Engineer: The target is endoribonuclease YbeY from Actinomycetota.

Target sequence: MSIEIANESGADVDTDAVLAVARHALDEMGVNQLAELSVLLVDIDYMAELNHRWMGGDGPTDVLAFPMDEGSVDHGPGENAAAGAEPALLGDIVLCPEVAAKQAVTAGHSTADELHLLTVHGVLHLLGYDHAEPEEEREMFALQARLLASWRSTRSR

Starting minibinder sequence: SPEREAEKRALRARISRIKAGIRQLAGNLAEVQAALANPGVGKKRRKELEAMEHRLKFLIFMLEERLRRVKRQLAAL

Backbone model:
């Protein structure tokens, strides 16, 4: 499994930890070991441009996820990632550490904790999970919480 | 070093896969654009094609950005 990570945000981020939590999430979800993922950390202006141009949003956001698949409705969440034996470009996760830092203050935890949460959130989106409907939201957030808890457990050992 | 040469080979392989992905998406985009050029396409189908065009353009943009980054990584080795 190959995870490219680049920090173009100008913020001081422990990218090894971001890579580790992304790898943990992919492994726990049973994603093909030949899969490829890109994680890019960007400044607030670049995130605002991406959010506006591609999502129609105003201003920056905390995370964007861009799955390589074209969103077939015939596939269940996670099934495509588990079925393939071929190398696959899963897609891109884009994080904004400055937005994460602001959210971390409100949430009462560290910026690093927020970035790890957003990374797992982005991974689940790449795998086809969504929170547009209440049942999807419960399933996605339950998976997110479980993945974060298990990852933190491996770190404290 | 053997490790550095292995890293270079891995990056070259990644570049090759990214380029192949761009070529495939560009082909898909050309087909969508050709379909959009047909004045006989219905209103509902036109909306579907425009959404596909938007997504394909964005995915190509993201792969091109990734390609630039991986090429920089390779050049630094």
């Amino acid at each position: 499994m190959s995870i490219e990570i680049a920090n173009e945000s100008g913020a001081d981020v422990d990218t090894d930890a971001v890579l580790a939590v992304a790898r943990h999430a992919l492994d726990e979800m049973g994603v093909n070991q030949l899969a490829e993922l890109s994680v890019l950390l960007v400044d607030i202006d670049y995130m605002a441009e991406l959010n506006h141009r591609w999502m129609g949003g105003d201003g920056p956001t905390d995370v964007l996820a861009f799955p390589m698949d074209e969103g077939s409705v015939d596939h269940g969440p996670g099934e495509n990632a588990a079925a393939g034996a071929e190398p696959a470009l899963l897609g891109d996760i884009v994080l904004c550490p400055e937005v994460a830092a602001k959210q971390a203050v409100t949430a009462g935890h560290s910026t690093a904790d927020e970035l790890h949460l957003l990374t797992v959130h982005g991974v689940l989106h790449l795998l086809g999970y969504d929170h547009a409907e209440p049942e999807e939201e419960r399933e996605m957030f339950a998976l997110q919480a479980r993945l974060l808890a298990s990852w933190r457990s491996t770190r404290s050992r | 070093s053997p490790e550095r040469e292995a890293e270079k080979r891995a990056l070259r392989a990644r570049i090759s896969r990214i380029k192949a992905g761009i070529r495939q998406l560009a082909g898909n985009l050309a087909e969508v654009q050709a379909a959009l050029a047909n004045p006989g396409v219905g209103k509902k189908r036109r909306k579907e094609l425009e959404a596909m065009e938007h997504r394909l353009k964005f995915l190509i943009f993201m792969l091109e950005e990734r390609l630039r980054r991986v090429k920089r990584q390779l050049a630094a080795l």

All structures and binding effects here are computed predictions, not experimental measurements.

The first trial is Arg66Glu, in the binder's second helix. How does it fare?

Analyst: It is far inferior by the score, so the starting design remains the current lead. Binder Arg66 rests against target Ser38, hydrogen-bonds to the Gly91 backbone and forms a salt bridge with Asp92. The glutamate variant has no reliable pose, plausibly because it puts a negative charge beside that aspartate.

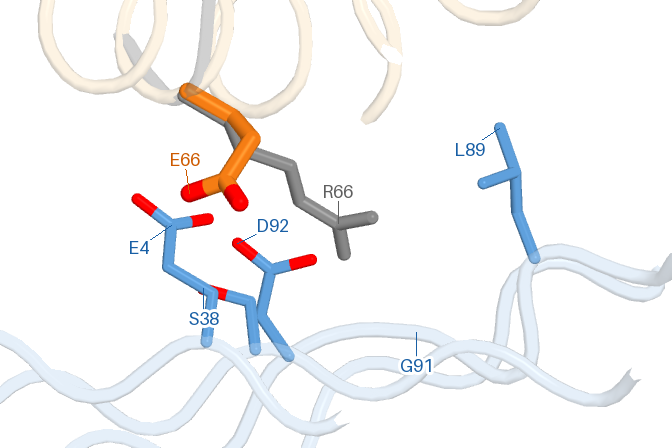
Arg66Glu overlaid on the earlier design's pose, with the old side chain gray, the new one orange and target Ser38, Gly91 and Asp92 blue. In every panel, a dashed line is a polar contact in that particular model; only those that persist from model to model count as bonds in the text.

Engineer: What about Arg66His at the same position?

Analyst: The score is about level, and the substitution is not kept. Histidine lies against target Glu4 and Ser38, while binder Arg14 gains a hydrogen bond to the backbone of target Leu37. These contacts may offset the lost links to Gly91 and Asp92.

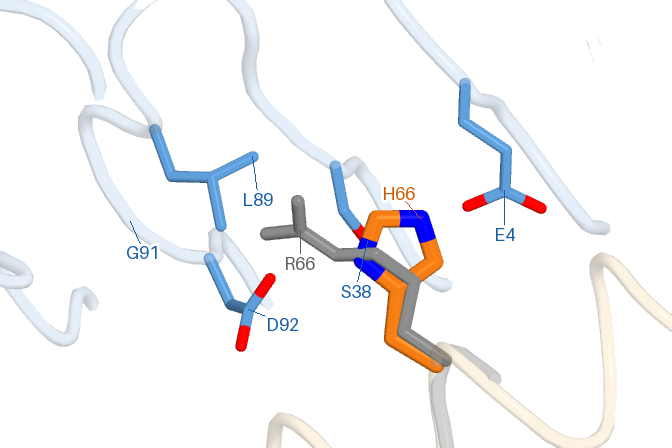
Arg66His near target Glu4, Ser38 and Asp92.

Engineer: And Leu25Phe, in the binder's first helix?

Analyst: Predicted binding is essentially unchanged, so leucine stays. Both side chains touch target Met68, and phenylalanine also reaches Gly71. Binder Met52 and Leu56 pick up target Val73 and Gly71, respectively, but the wider contact brings no evident benefit.

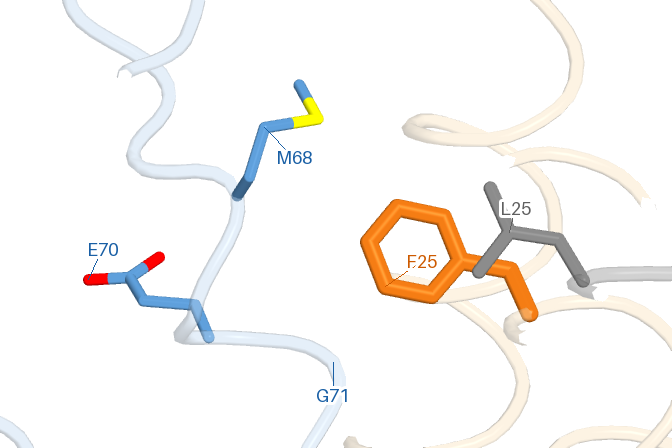
Leu25Phe with target Met68, Glu70 and Gly71.

Engineer: What does Phe61Arg do in the second helix?

Analyst: It makes the design far less likely to bind, by the model, and is dropped. Binder Phe61 lies against Trp54 on a target helix, whereas the arginine variant cannot be placed with confidence. A flexible, charged side chain is probably a poor replacement for that aromatic contact.

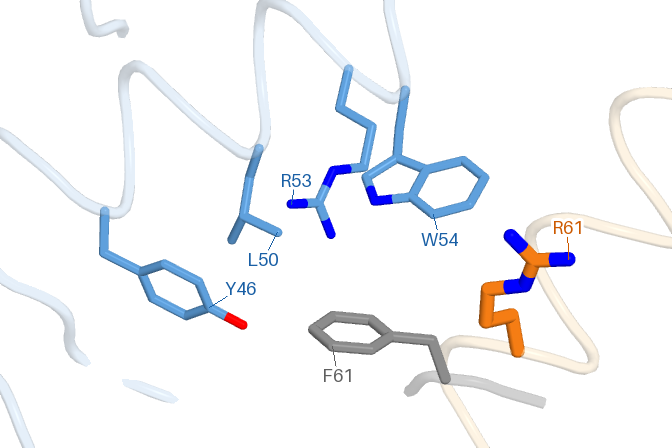
Phe61Arg beside target Leu50, Arg53 and Trp54.

Engineer: This trial combines Asn28Lys in the first helix with Gln73Tyr in the second. What follows?

Analyst: The pair roughly ties with the current lead by the score, and neither is retained. Binder position 28 has no persistent target contact with either side chain. Binder Gln73 only grazes target Glu4, and tyrosine merely extends that faint contact to Ile5 and Ala6.

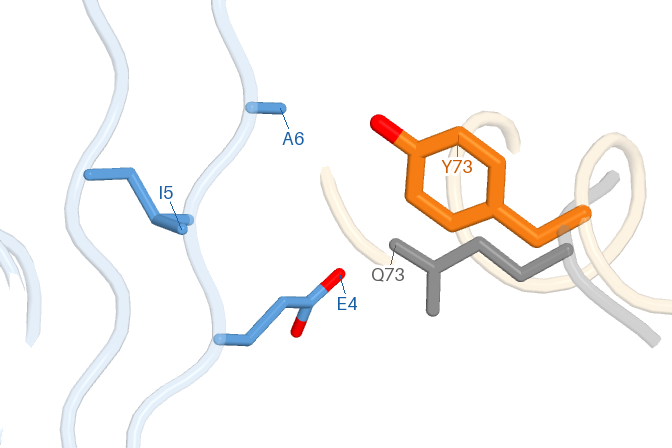
Gln73Tyr near target Glu4, Ile5 and Ala6.

Engineer: How about Leu63Val together with Arg66His, both in the second helix?

Analyst: This variant is predicted to bind more weakly and is set aside. Binder Leu63 had contacted target Met68, and Arg66 had bridged to target Asp92, but now no dependable pose emerges. Since Arg66His alone is about neutral, the cost likely comes from the shorter valine, either by itself or in combination with histidine.

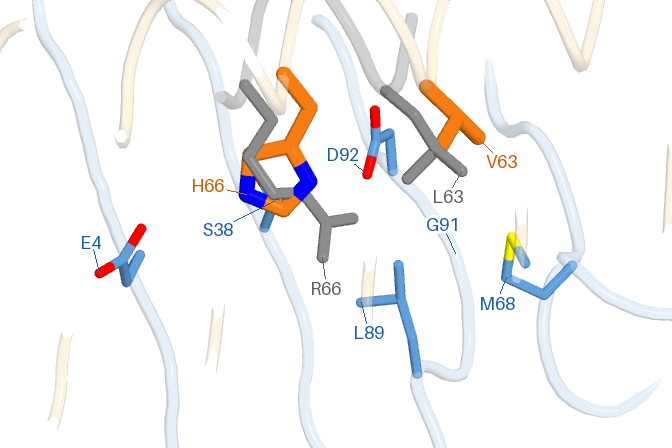
Leu63Val and Arg66His with target Ser38, Met68, Leu89 and Asp92.

Engineer: Back at binder position 61, what happens with Phe61Gln?

Analyst: It is inferior by the score, so phenylalanine stays. The ring's contact with target Trp54 gives way to an uncertain pose. Glutamine is uncharged, which suggests that losing the hydrophobic ring matters even without arginine's charge.

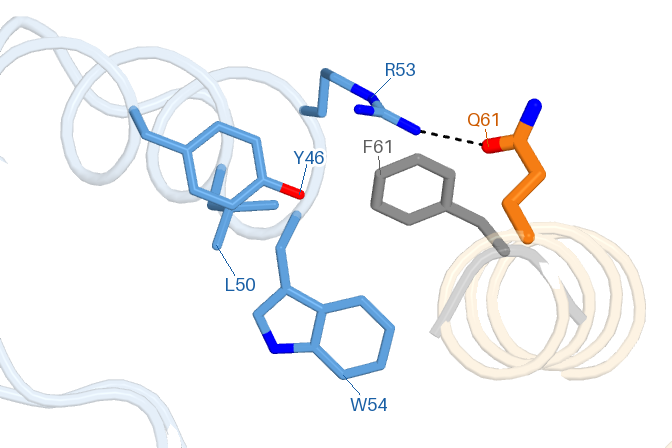
Phe61Gln near target Tyr46, Leo50 and Trp54.

Engineer: And Lys57His with Phe61Val, a turn apart on that helix?

Analyst: By the model, the pair is less likely to bind, and both are discarded. Binder Lys57 and Phe61 both lean on target Trp54, while the variant's placement is unreliable. Valine may be too small to replace the ring, though its effect cannot be separated from histidine's.

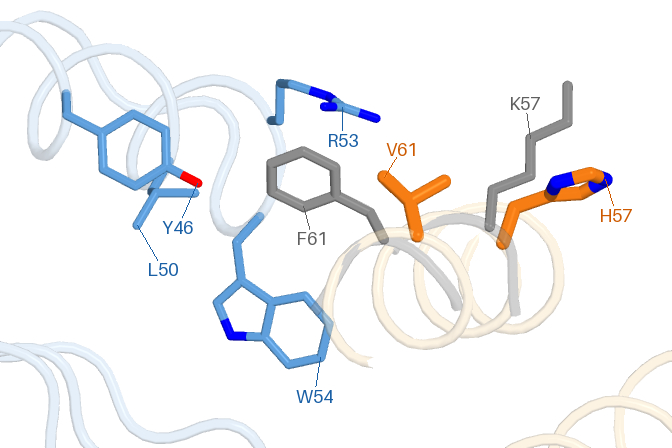
Lys57His and Phe61Val beside target Arg53 and Trp54.

Engineer: What comes of Met52Arg, also in the second helix?

Analyst: It is predicted to bind more tightly and becomes the current lead. Methionine had no lasting target contact, and arginine just brushes target Glu70. Binder Arg55 gains a salt bridge to target Asp69, although binder Leu25 loses contact with target Met68. Extra positive charge near this acidic loop is a plausible reason for the gain.

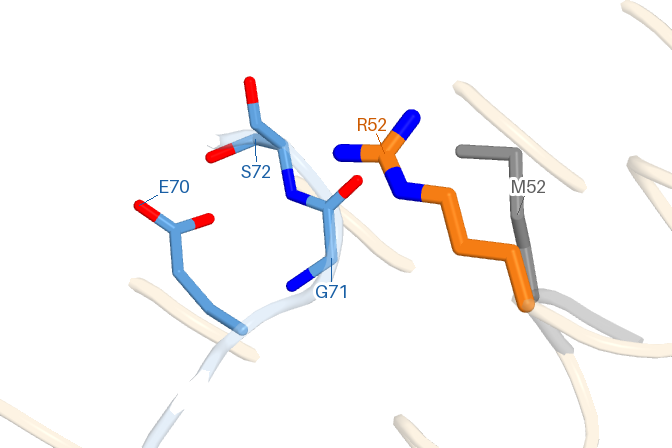
Met52Arg with target Glu70, Gly71 and Ser72.

Engineer: How does Arg14Met, in the first helix, compare with that design?

Analyst: It is superior by the score and is carried forward. Arginine's hydrogen bond to target Ser2 is replaced by methionine packing against Glu4. Binder Leu25 regains target Met68, binder Val70 now meets target Glu4, and binder Gln73 hydrogen-bonds to that glutamate. Methionine may let both helices settle better against this target strand.

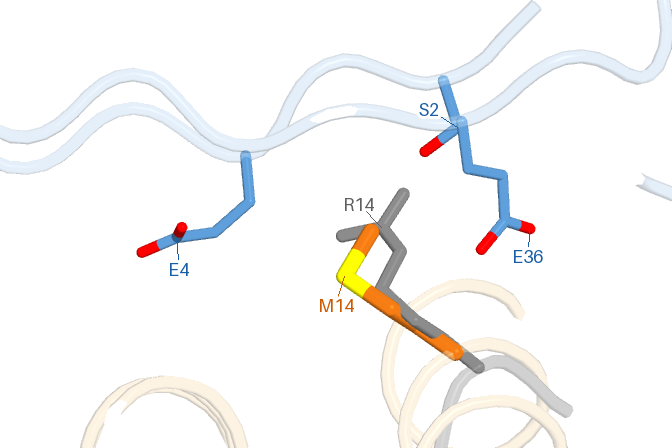
Arg14Met near target Ser2, Glu4 and Glu36.

Engineer: What about Ile18Val in the first helix plus Arg68Lys in the second?

Analyst: Together they make binding more likely, by the model, and both join the current lead. Binder Ile18 had no stable target contact, while valine lightly touches target Leu89. Binder position 68 has no steady partner before or after, and binder Met14 adds contact with target Ser2. These small shifts do not clearly explain the gain, and neither substitution can be credited alone.

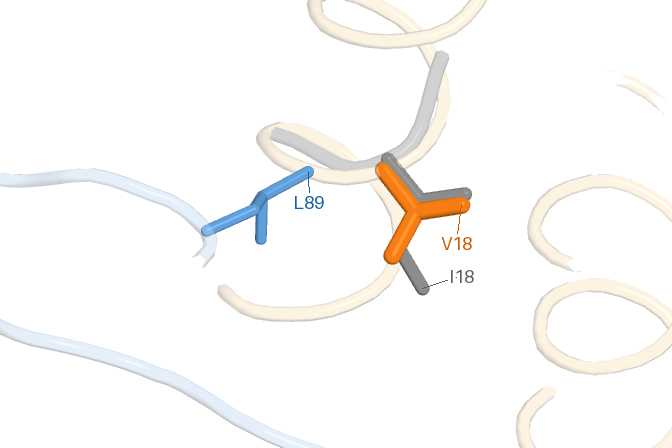
Ile18Val beside target Leu89.

Engineer: And Val70Leu, in the binder's second helix?

Analyst: Tighter binding is predicted, so this becomes the current lead. Both valine and leucine sit against target Glu4. The longer leucine may fit the glutamate's carbon chain better, but the unchanged contact partner leaves the reason open.

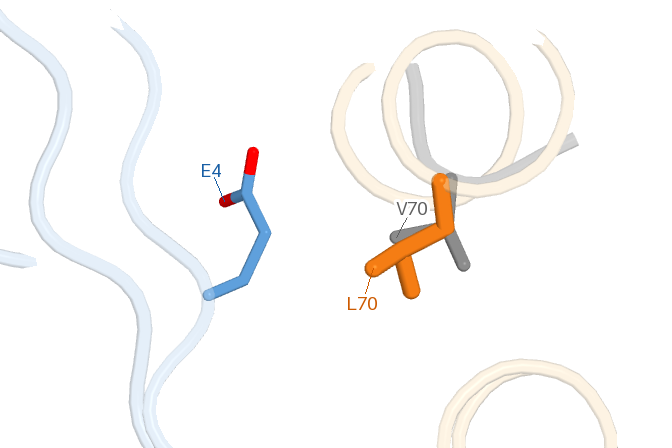
Val70Leu with target Glu4.

Engineer: How does Arg66Phe fare on this background?

Analyst: It is predicted to bind far more weakly and is rejected. Arginine still engages target Ser38, Gly91 and Asp92 in the current lead, but the phenylalanine variant has no trustworthy pose. Arginine and the tolerated histidine can donate side-chain hydrogen bonds, unlike phenylalanine or charged glutamate, so this site may prefer a polar partner that is not acidic.

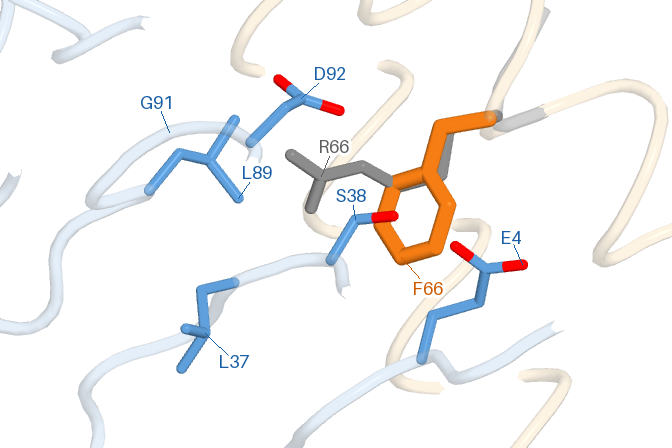
Arg66Phe overlaid on the earlier design's pose, near target Ser38, Gly91 and Asp92.

Engineer: What does Arg52Lys do?

Analyst: The score hardly moves, and arginine stays. In the current lead, binder Arg52 packs against target Glu70 and forms a salt bridge with it. Lysine instead hydrogen-bonds to the backbone of Glu70 and Ser72. Binder Leu25 and Asn28 gain contacts along that loop, while Leu56 and Leu59 lose some. Either positive side chain seems to suit the site.

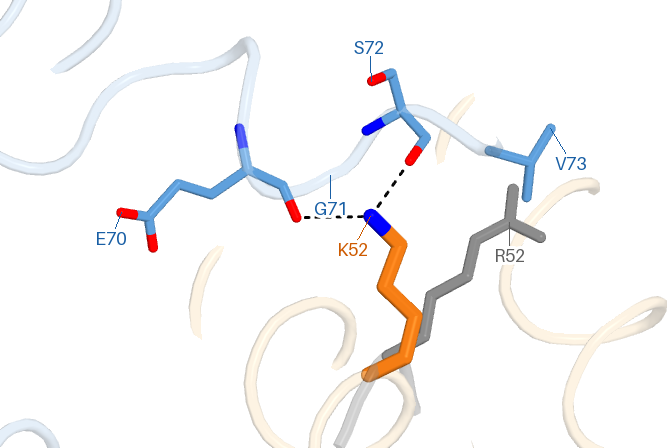
Arg52Lys near target Glu70, Gly71, Ser72 and Val73.

Engineer: This trial pairs Arg55Ile with Leu59Ala in the second helix. What is the result?

Analyst: The variant is far inferior by the score, so neither is kept. Binder Arg55 had a salt bridge to target Asp69 and a hydrogen bond to the Pro67 backbone, whereas isoleucine simply rests on Glu70. Binder Leu59 covered target Met68 and Glu70, but alanine holds no steady contact. Binder Met14, Arg52 and Leu56 also lose packing. Lost polar bonds and lost bulk could both contribute.

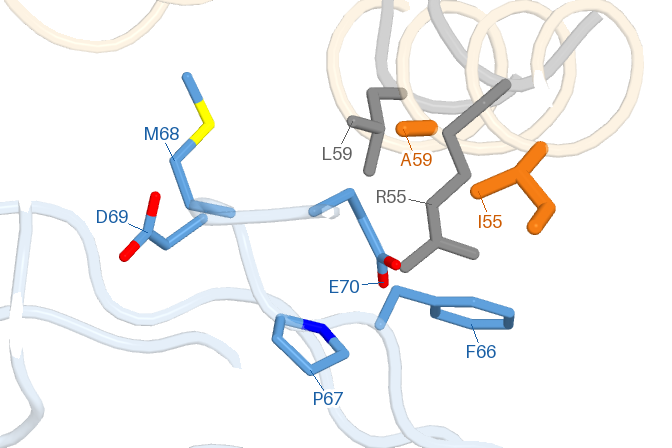
Arg55Ile and Leu59Ala with target Pro67, Met68, Asp69 and Glu70.

Engineer: And Leu56Arg, on the same helix?

Analyst: Binding is far less likely, by the model, and leucine is retained. Leucine packed against target Glu70, while arginine only skims Asp69. Binder Arg52 also loses its packing and salt bridge with target Glu70. Positive charge apparently helps near this acidic loop only where the geometry accommodates it.

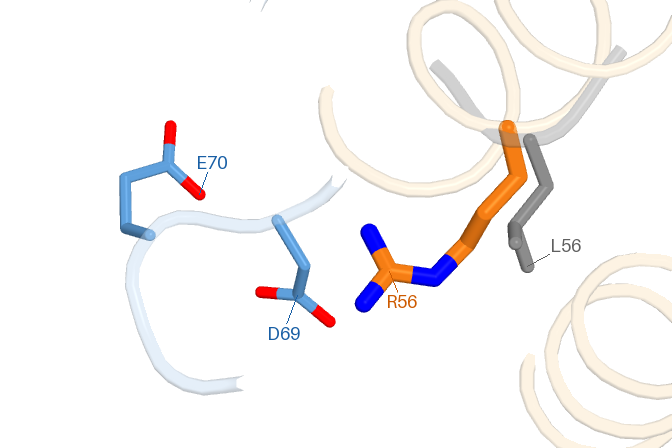
Leu56Arg beside target Asp69 and Glu70.

Engineer: What about Arg69Tyr, farther along the second helix?

Analyst: Much weaker binding is predicted, so the current lead stands. Binder Arg69 forms a salt bridge with target Glu4, hydrogen-bonds to Ser38 and lies against Leu40. Tyrosine trades all of that for packing on Ala6. Elsewhere, binder Met14 loses target Ser2 and binder Arg52 loses target Glu70, while binder Asn28, Arg52 and Leu56 gain contacts with target Asp69. Those gains seem unable to replace arginine's network across the target strands.

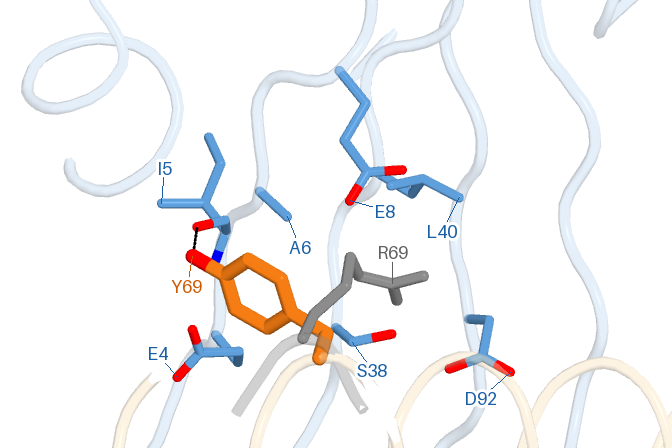
Arg69Tyr near target Glu4, Ala6, Ser38 and Leu40.

Engineer: Which design is best overall?

Analyst: The one carrying Arg14Met, Ile18Val, Met52Arg, Arg68Lys and Val70Leu. It is far superior to the start by the score, and its interface is predicted with confidence.

Final sequence: SPEREAEKRALRAMISRVKAGIRQLAGNLAEVQAALANPGVGKKRRKELEAREHRLKFLIFMLEERLKRLKRQLAAL

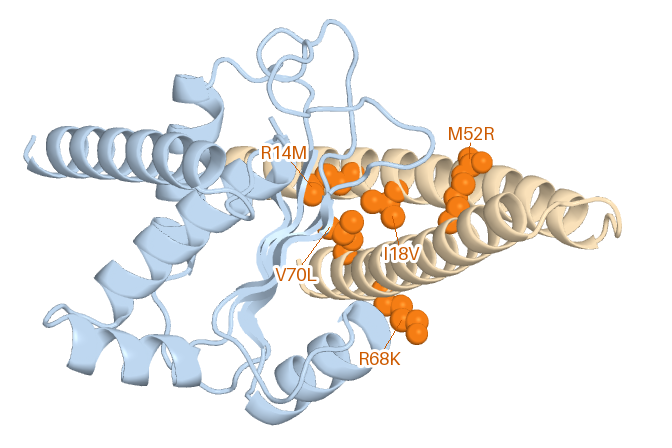
The final complex, with the target pale blue, the binder pale orange and side chains that differ from the start as orange spheres.

Engineer: What does this target want from a binder?

Analyst: The predictions favor well-placed positive charges alongside hydrophobic packing, mostly on the second helix. Binder Arg66 and Arg69 pair with target Asp92 and Glu4 on the strands, with histidine tolerated at 66 as a lone substitution. Methionine at binder position 14 and leucine at 70 are favored beside target Glu4.

At target Trp54, the predictions favor an aromatic ring at binder position 61. Binder Phe58 shares that patch, though no trial tests it. Along the target loop from Met68 to Glu70, they favor arginine or lysine at binder position 52, leucine at 56, and keeping Arg55 and Leu59 together, probably with Leu63 as well.

The choices to avoid, by the model, are glutamate or phenylalanine at binder position 66, tyrosine at 69, arginine or glutamine at 61, and arginine at 56. Even beside acidic target residues, the predictions favor keeping a well-packed leucine over adding another charge.